Interviewer: The target is the L25 domain of large ribosomal subunit protein bL25: MSTKIAAELRSDFGKGAARQARRDEKIPAVIYGQGSEPVHVLLPARETTLAIRGQAAAELILDIEGTERKVVVKDIQRDPLKQIVEHLDLLVAA

The starting minibinder is: SRKAWLRRQEREYKRHKRRAFKLQRELGDKDEEGAEYIRKFGERLFPVFIDLENKGPSSPKAIEAYEKTAAEGSKRLDEIKKKLDQ

Predicted starting complex, target first:
């Protein structure tokens, strides 16, 4: 069973947007499939961190404004000192 | 071999990403323009790397897109780091 996570489309890319996302306990992520435009989202930090912890290959179902998208975690950017997830690179899955 | 080539590209991709995020953490609030550039660089590099991975060494367009993006980003990271260290 894949974990379902509510994802918010990012509309704010200006100054301090990444810092604001961390204050709101969100993780920025980019979703990319071959040939499509990348989609930029914010994921809830607690749920997302738990979903990818301890899994060899994490699959997520993202609910993006009512549309479900299956993705696979391709890369995780972590702060090694604070042990927090800073950003995710996500591939569109079948 | 294609697999060896792809492993080298993936290693370099991850090195760019790790360097970029490390510098972003070092900047904190000291250089908001630099931090925003680093975020955009990381987000731009991912699609061009995935296209490179999928199309392989026989795609000059995929290679050029990835190498141009990585080189431009690396140069700008050098400039941001130099400014921070002053």
């Amino acid at each position: 069973m894949s974990t379902k996570i509510a994802a918010e489309l990012r509309s704010d890319f200006g100054k301090g947007a990444a810092r604001q996302a961390r204050r709101d306990e969100k993780i920025p992520a980019v979703i990319y499939g071959q040939g499509s435009e990348p989609v930029h989202v914010l994921l809830p930090a607690r749920e997302t961190t738990l979903a990818i912890r301890g899994q060899a290959a994490a699959e997520l179902i993202l609910d993006i404004e009512g549309t479900e998208r299956k993705v696979v975690v391709k890369d995780i950017q972590r702060d090694p000192l604070k042990q927090i997830v800073e950003h995710l690179d996500l591939l569109v899955a079948a | 071999s294609r697999k060896a080539w792809l492993r080298r590209q993936e290693r370099e991709y991850k090195r760019h990403k790790r360097r970029a995020f490390k510098l972003q953490r070092e900047l904190g609030d000291k250089d908001e323009e630099g931090a925003e550039y680093i975020r955009k660089f990381g987000e731009r590099l991912f699609p061009v790397f995935i296209d490179l991975e999928n199309k392989g060494p026989s795609s000059p367009k995929a290679i050029e897109a990835y190498e141009k993006t990585a080189a431009e980003g690396s140069k700008r990271l050098d400039e941001i780091k130099k400014k921070l260290d002053q």

Designer: Every structure and outcome here is a computed prediction, untested by experiment.

Interviewer: What does E10M+E53F do?

Designer: E10, on binder helix 1, grazes target K74, while E53, on helix 2, forms a salt bridge with it. Computed binding drops sharply, leaving no reliable pose. Removing two acids near that lysine is a plausible cause.

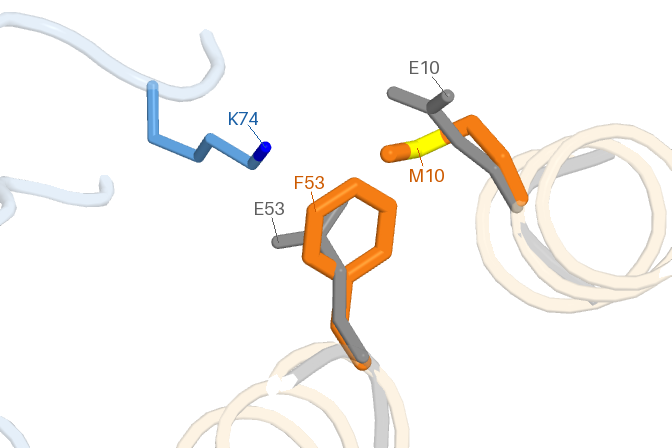
E10M+E53F overlaid on the earlier pose near target K74, with old side chains gray, new ones orange and target residues blue. Each close-up shows one of several predicted models, with close polar atoms joined by dashes; a bond that most other predictions lack is treated as absent in the text.

Interviewer: And E43S+F46N+P47I, on helix 2?

Designer: E43 pairs with target R10 and touches H40 and H87. F46 lies against target V30, Y32, K74, D89, L90 and L91, and P47 against Y32 and P38. The predicted effect is strongly negative, with no clear placement. I suspect the loss of F46's broad contact, though it isn't isolated.

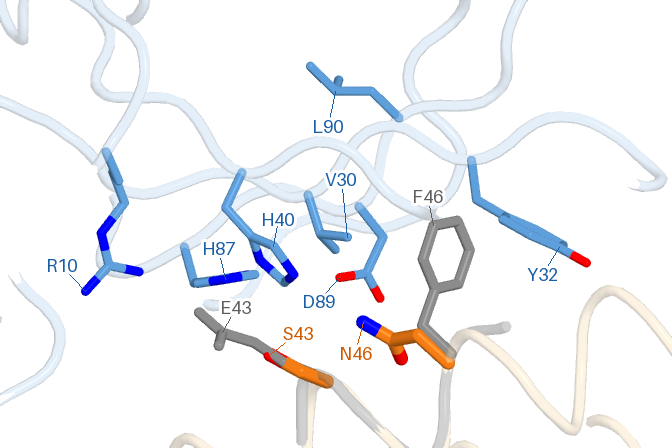
F46N and E43S overlaid on the earlier pose near target R10, V30 and Y32.

Interviewer: What about E26R+P47M+D51E?

Designer: E26 has no stable partner, P47 touches target Y32 and P38, and D51 hydrogen-bonds to that tyrosine. Computed binding goes up, making this the working design. M47 and E51 keep those interactions, and R26 stays free. Binder K14 gains a salt bridge to target D75, while F21 trades target H87 for R78 and E86. The longer side chains may seat the binder better, but none earns individual credit.

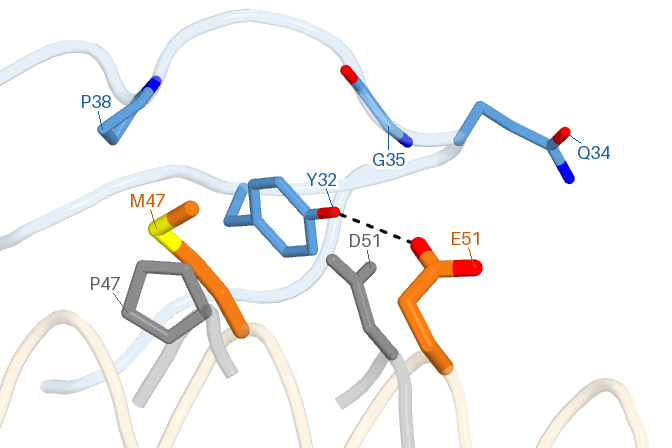
P47M and D51E beside target Y32 and P38.

Interviewer: How does K17E+F21L fare?

Designer: On helix 1, K17 pairs with target D89, and F21 covers target Q77, R78 and E86. Computed binding falls steeply, and no trustworthy pose emerges. An acid facing D89 probably repels it.

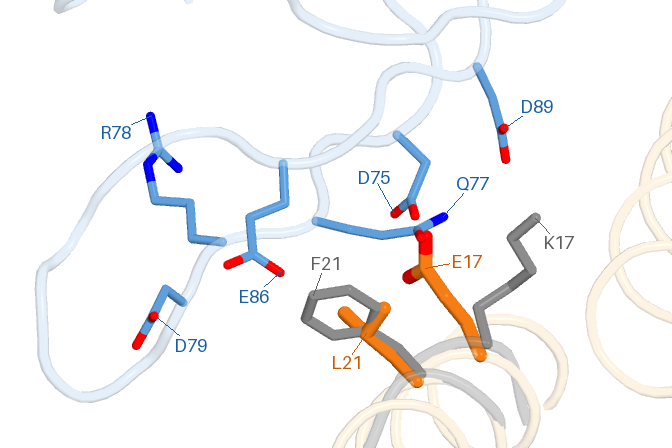
K17E+F21L overlaid on the earlier pose near target Q77, E86 and D89.

Interviewer: What happens with R25Y+R39A?

Designer: R25, on helix 1, bridges target D79 and E86. R39, on helix 2, rests on target F13. The predicted effect is neutral, so the working design stays. Y25 hydrogen-bonds to target D79 and touches P80, perhaps offsetting the lost salt bridges. A39 has no lasting contact, and binder K14 releases target D75.

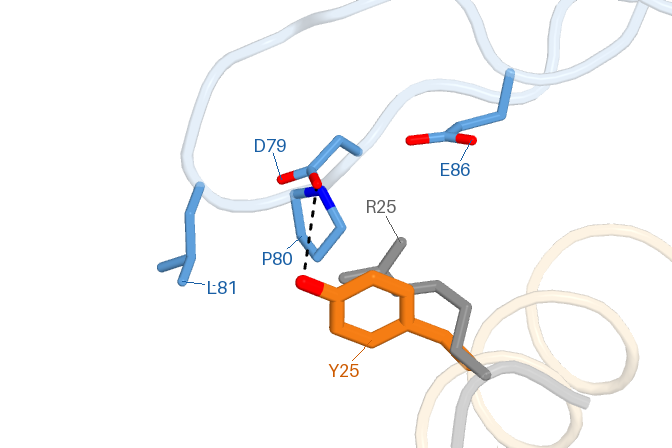
R25Y beside target D79, P80 and E86.

Interviewer: And E36D+I50Y?

Designer: E36 brushes target F13, while I50 nestles among target Y32, K74 and L91. Computed binding goes down substantially. D36 loses contact, Y50 keeps only L91, and binder K14's bridge disappears. Tyrosine may be too bulky for that spot.

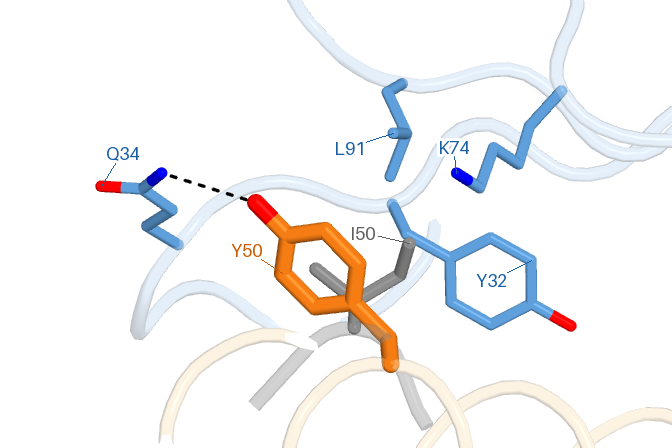
I50Y beside target Y32, K74 and L91.

Interviewer: What comes of E36V+F46S+F49W?

Designer: E36 skims target F13, F46 covers the patch around target V30 and L90, and F49 leans on target K74. The predicted effect is heavily negative. S46 touches target Y32 and hydrogen-bonds to D89, but V36 and W49 find no steady partner, and binder E51 loses its hydrogen bond. Serine probably cannot replace a ring's nonpolar surface.

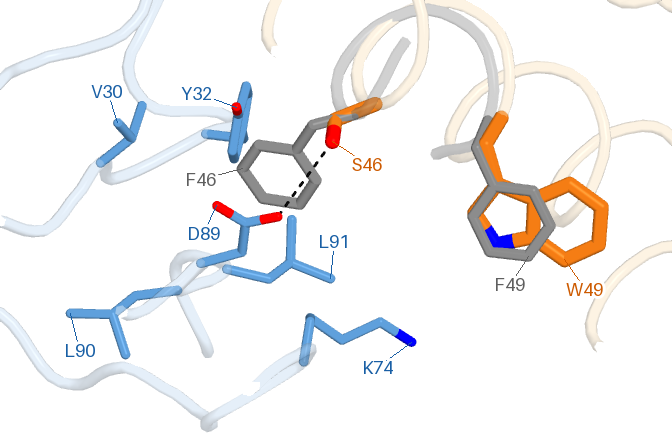
F46S and F49W near target V30, Y32 and K74.

Interviewer: How about R25Y+E51A?

Designer: R25 bridges target D79 and E86, and E51 hydrogen-bonds to target Y32. Computed binding plunges, without a dependable pose. Since R25Y is tolerated alongside R39A, losing E51's hydrogen bond is the likelier cause.

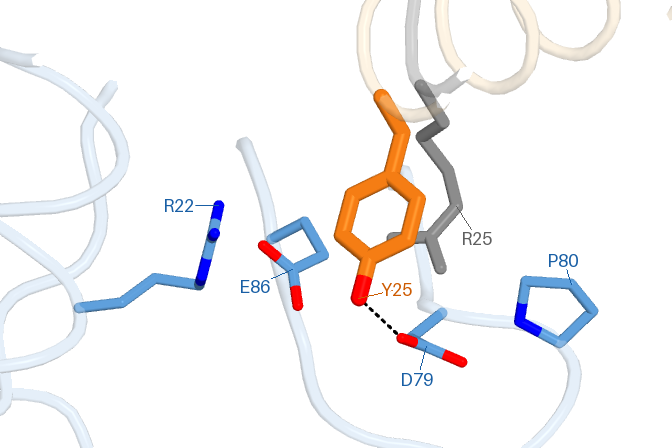
R25Y near target D79, P80 and E86.

Interviewer: And K17R+F46W?

Designer: K17 pairs with target D89, which F46 also touches within its patch. The predicted effect is very negative, and the placement becomes uncertain. Arginine preserves the charge, so I suspect the larger tryptophan crowds the patch.

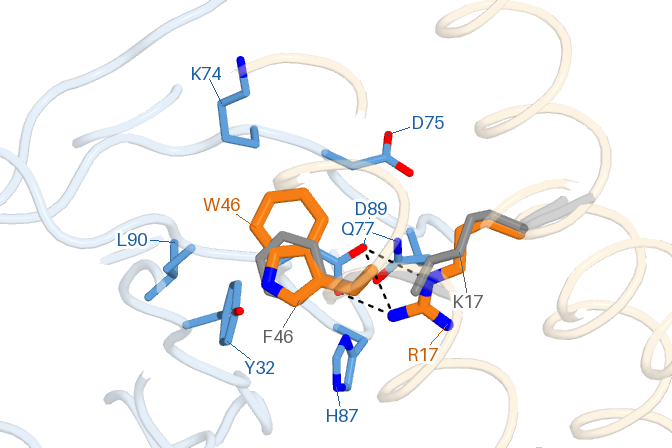
K17R+F46W near target Y32, K74 and D89.

Interviewer: What does F21M+F46K do?

Designer: F21 lies over target Q77, R78 and E86, and F46 over the patch around target V30. Computed binding drops a long way, with no credible pose. Lysine would put a charge against nonpolar residues and near target K74, which is probably costly.

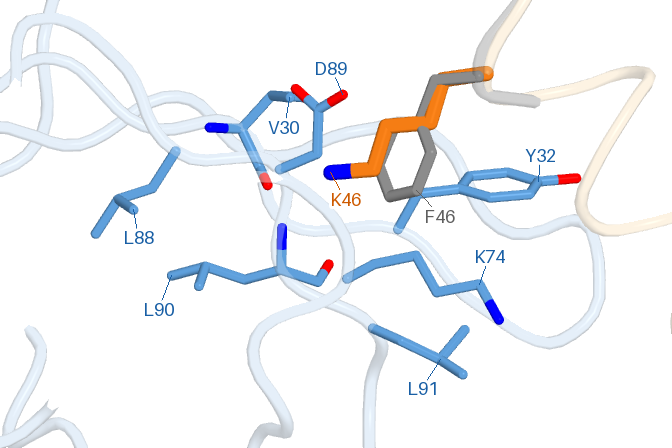
F46K overlaid on the earlier pose near target V30, K74 and L90.

Interviewer: What about E32K+E43S?

Designer: On helix 2, E32 forms a salt bridge with target K15, while E43 now touches target P38 and hydrogen-bonds to H40. Down goes computed binding, by a wide margin. K32 only grazes target K15, S43 scarcely reaches its neighbours, and binder K14's bridge breaks. Charge repulsion and shortened reach could both contribute.

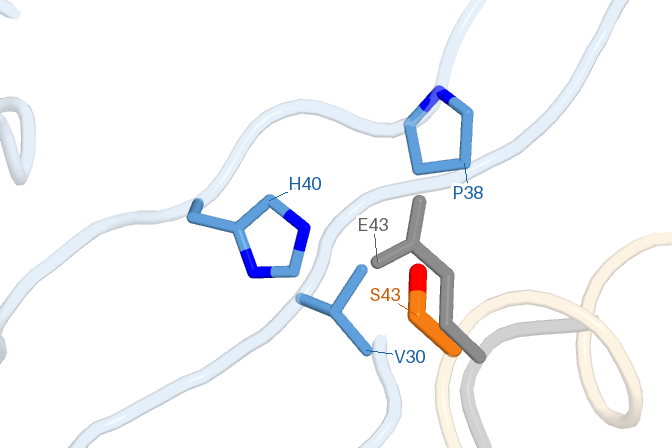
E43S beside target V30, P38 and H40.

Interviewer: And F21Y+E43F?

Designer: F21 contacts target Q77, R78 and E86, and E43 contacts target P38 and H40. The predicted effect is strongly negative, and no convincing pose forms. Phenylalanine cannot keep the hydrogen bond to H40, though the added bulk at either position might matter too.

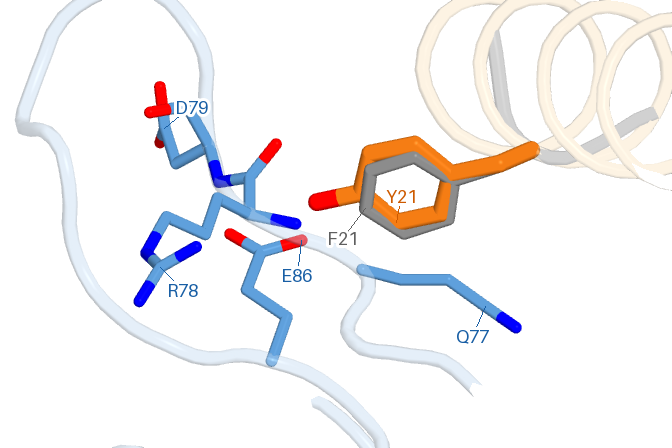
F21Y overlaid on the earlier pose near target Q77, R78 and E86.

Interviewer: How does F21R+E43R+F46Y turn out?

Designer: These residues meet the target around Q77, H40 and V30, respectively. Computed binding falls sharply, leaving the pose unresolved. With three contact sites altered together, the cause is unclear.

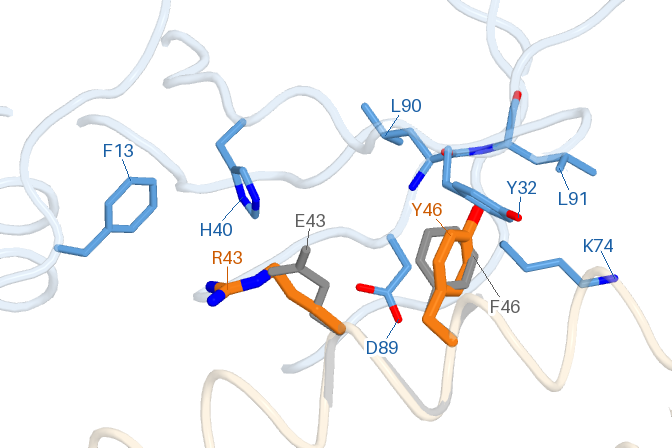
F46Y and E43R overlaid on the earlier pose near target Y32, H40 and D89.

Interviewer: And E32K+I50L?

Designer: E32 pairs with target K15, and I50 sits against target Y32, K74 and L91. The predicted effect is markedly negative, with no reliable placement. Both E32K candidates suffer, consistent with repulsion from K15, so leucine's own effect remains unknown.

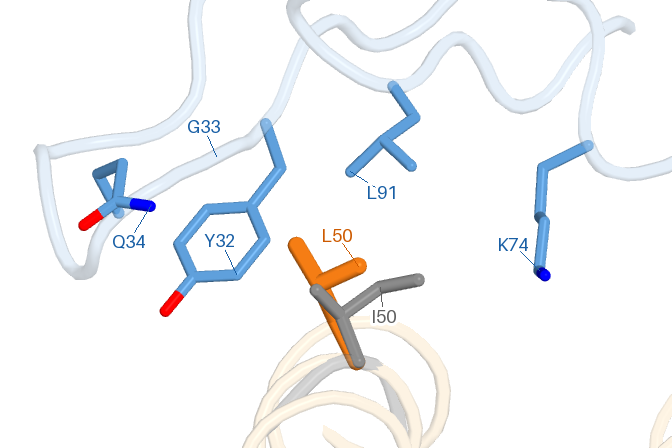
I50L overlaid on the earlier pose near target Y32, K74 and L91.

Interviewer: What happens with K17R+F21N?

Designer: K17 bridges target D89, and F21 rests on target Q77, R78 and E86. The predicted effect is positive, and this becomes the working design. R17 keeps the bridge and hydrogen-bonds to target Q77. N21 hydrogen-bonds to target E86 and the R78 backbone, which binder R25 now also reaches. A small amide seems to suit this polar surface, though the substitutions may share the credit. The result also points to F46W as the trouble in K17R+F46W.

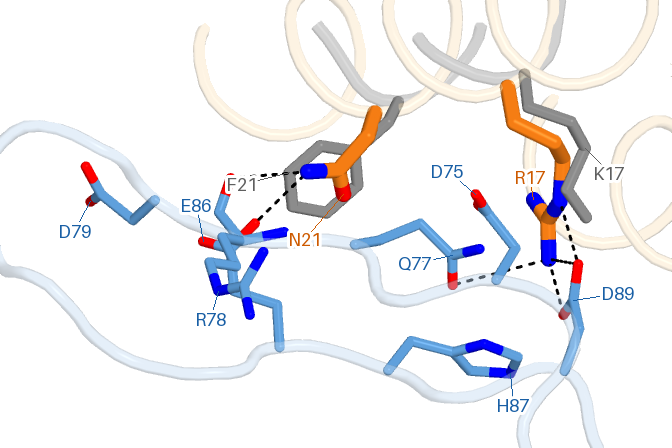
K17R+F21N beside target Q77, R78, E86 and D89.

Interviewer: What about R25K+R39A?

Designer: R25 bonds to target D79, E86 and the R78 backbone, and R39 touches target F13. Computed binding goes down considerably. K25 keeps both salt bridges but loses the backbone hydrogen bond, and A39 loses F13. R39A is tolerated with R25Y in the earlier working design, so lysine's more limited hydrogen bonding may be responsible.

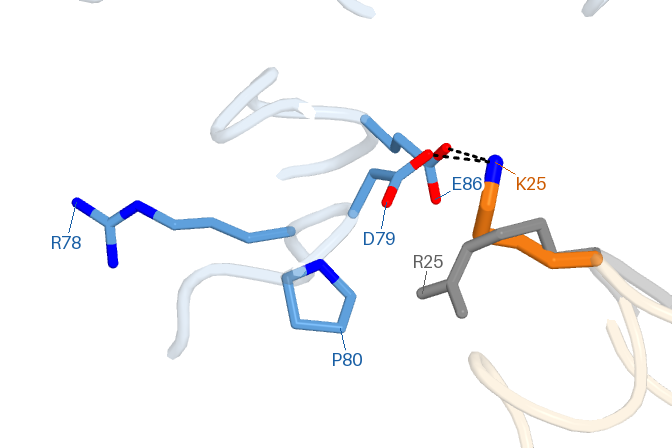
R25K beside target R78, D79 and E86.

Interviewer: And E32Y+T69V?

Designer: Binder E32 now simply leans on target K15, and T69, on helix 3, has no steady target contact. Computed binding rises, and both substitutions are kept. Binder Y32 hydrogen-bonds to the backbone of target F13 and lies across G14 and K15. Glycine leaves room for a ring against this loop, which probably explains the gain, although V69, still without a partner, could help indirectly.

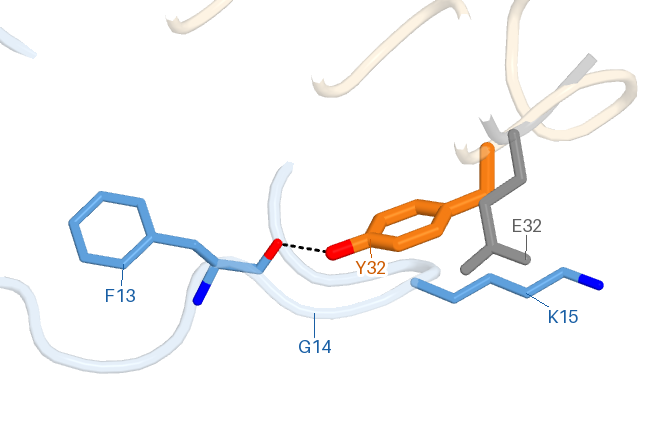
E32Y beside target F13, G14 and K15.

Interviewer: Which design comes out best overall?

Designer: The one combining E26R+P47M+D51E, K17R+F21N and E32Y+T69V, with a confidently modelled interface and far better predicted binding than the start: SRKAWLRRQEREYKRHRRRANKLQRRLGDKDYEGAEYIRKFGERLFMVFIELENKGPSSPKAIEAYEKVAAEGSKRLDEIKKKLDQ

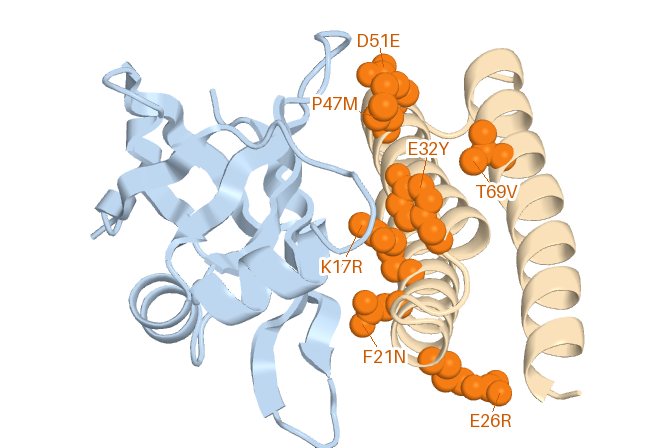
The final complex, with the target pale blue, the binder pale orange and substituted side chains as orange spheres.

Interviewer: What does this target want from a binder?

Designer: On binder helix 2, the predictions favor a nonpolar center: F46 on the target's V30, Y32 and L90 patch, flanked by M47, F49 and I50. Around it, they favor glutamates at 43, 51 and 53, facing target H40, Y32 and K74, and tyrosine at 32 against the target's F13 loop.

On helix 1, they favor hydrogen bonding and positive charge: binder Y13 and R17 for target D89, K14 for D75, N21 for E86 and the R78 backbone, and R25 for that backbone and the nearby acids.

They disfavor replacing binder F46, tyrosine at 50, lysine at 25 or 32, an acid at 17, and removing the glutamates' polar contacts. Because substitutions always come in groups, each of these preferences is an inference.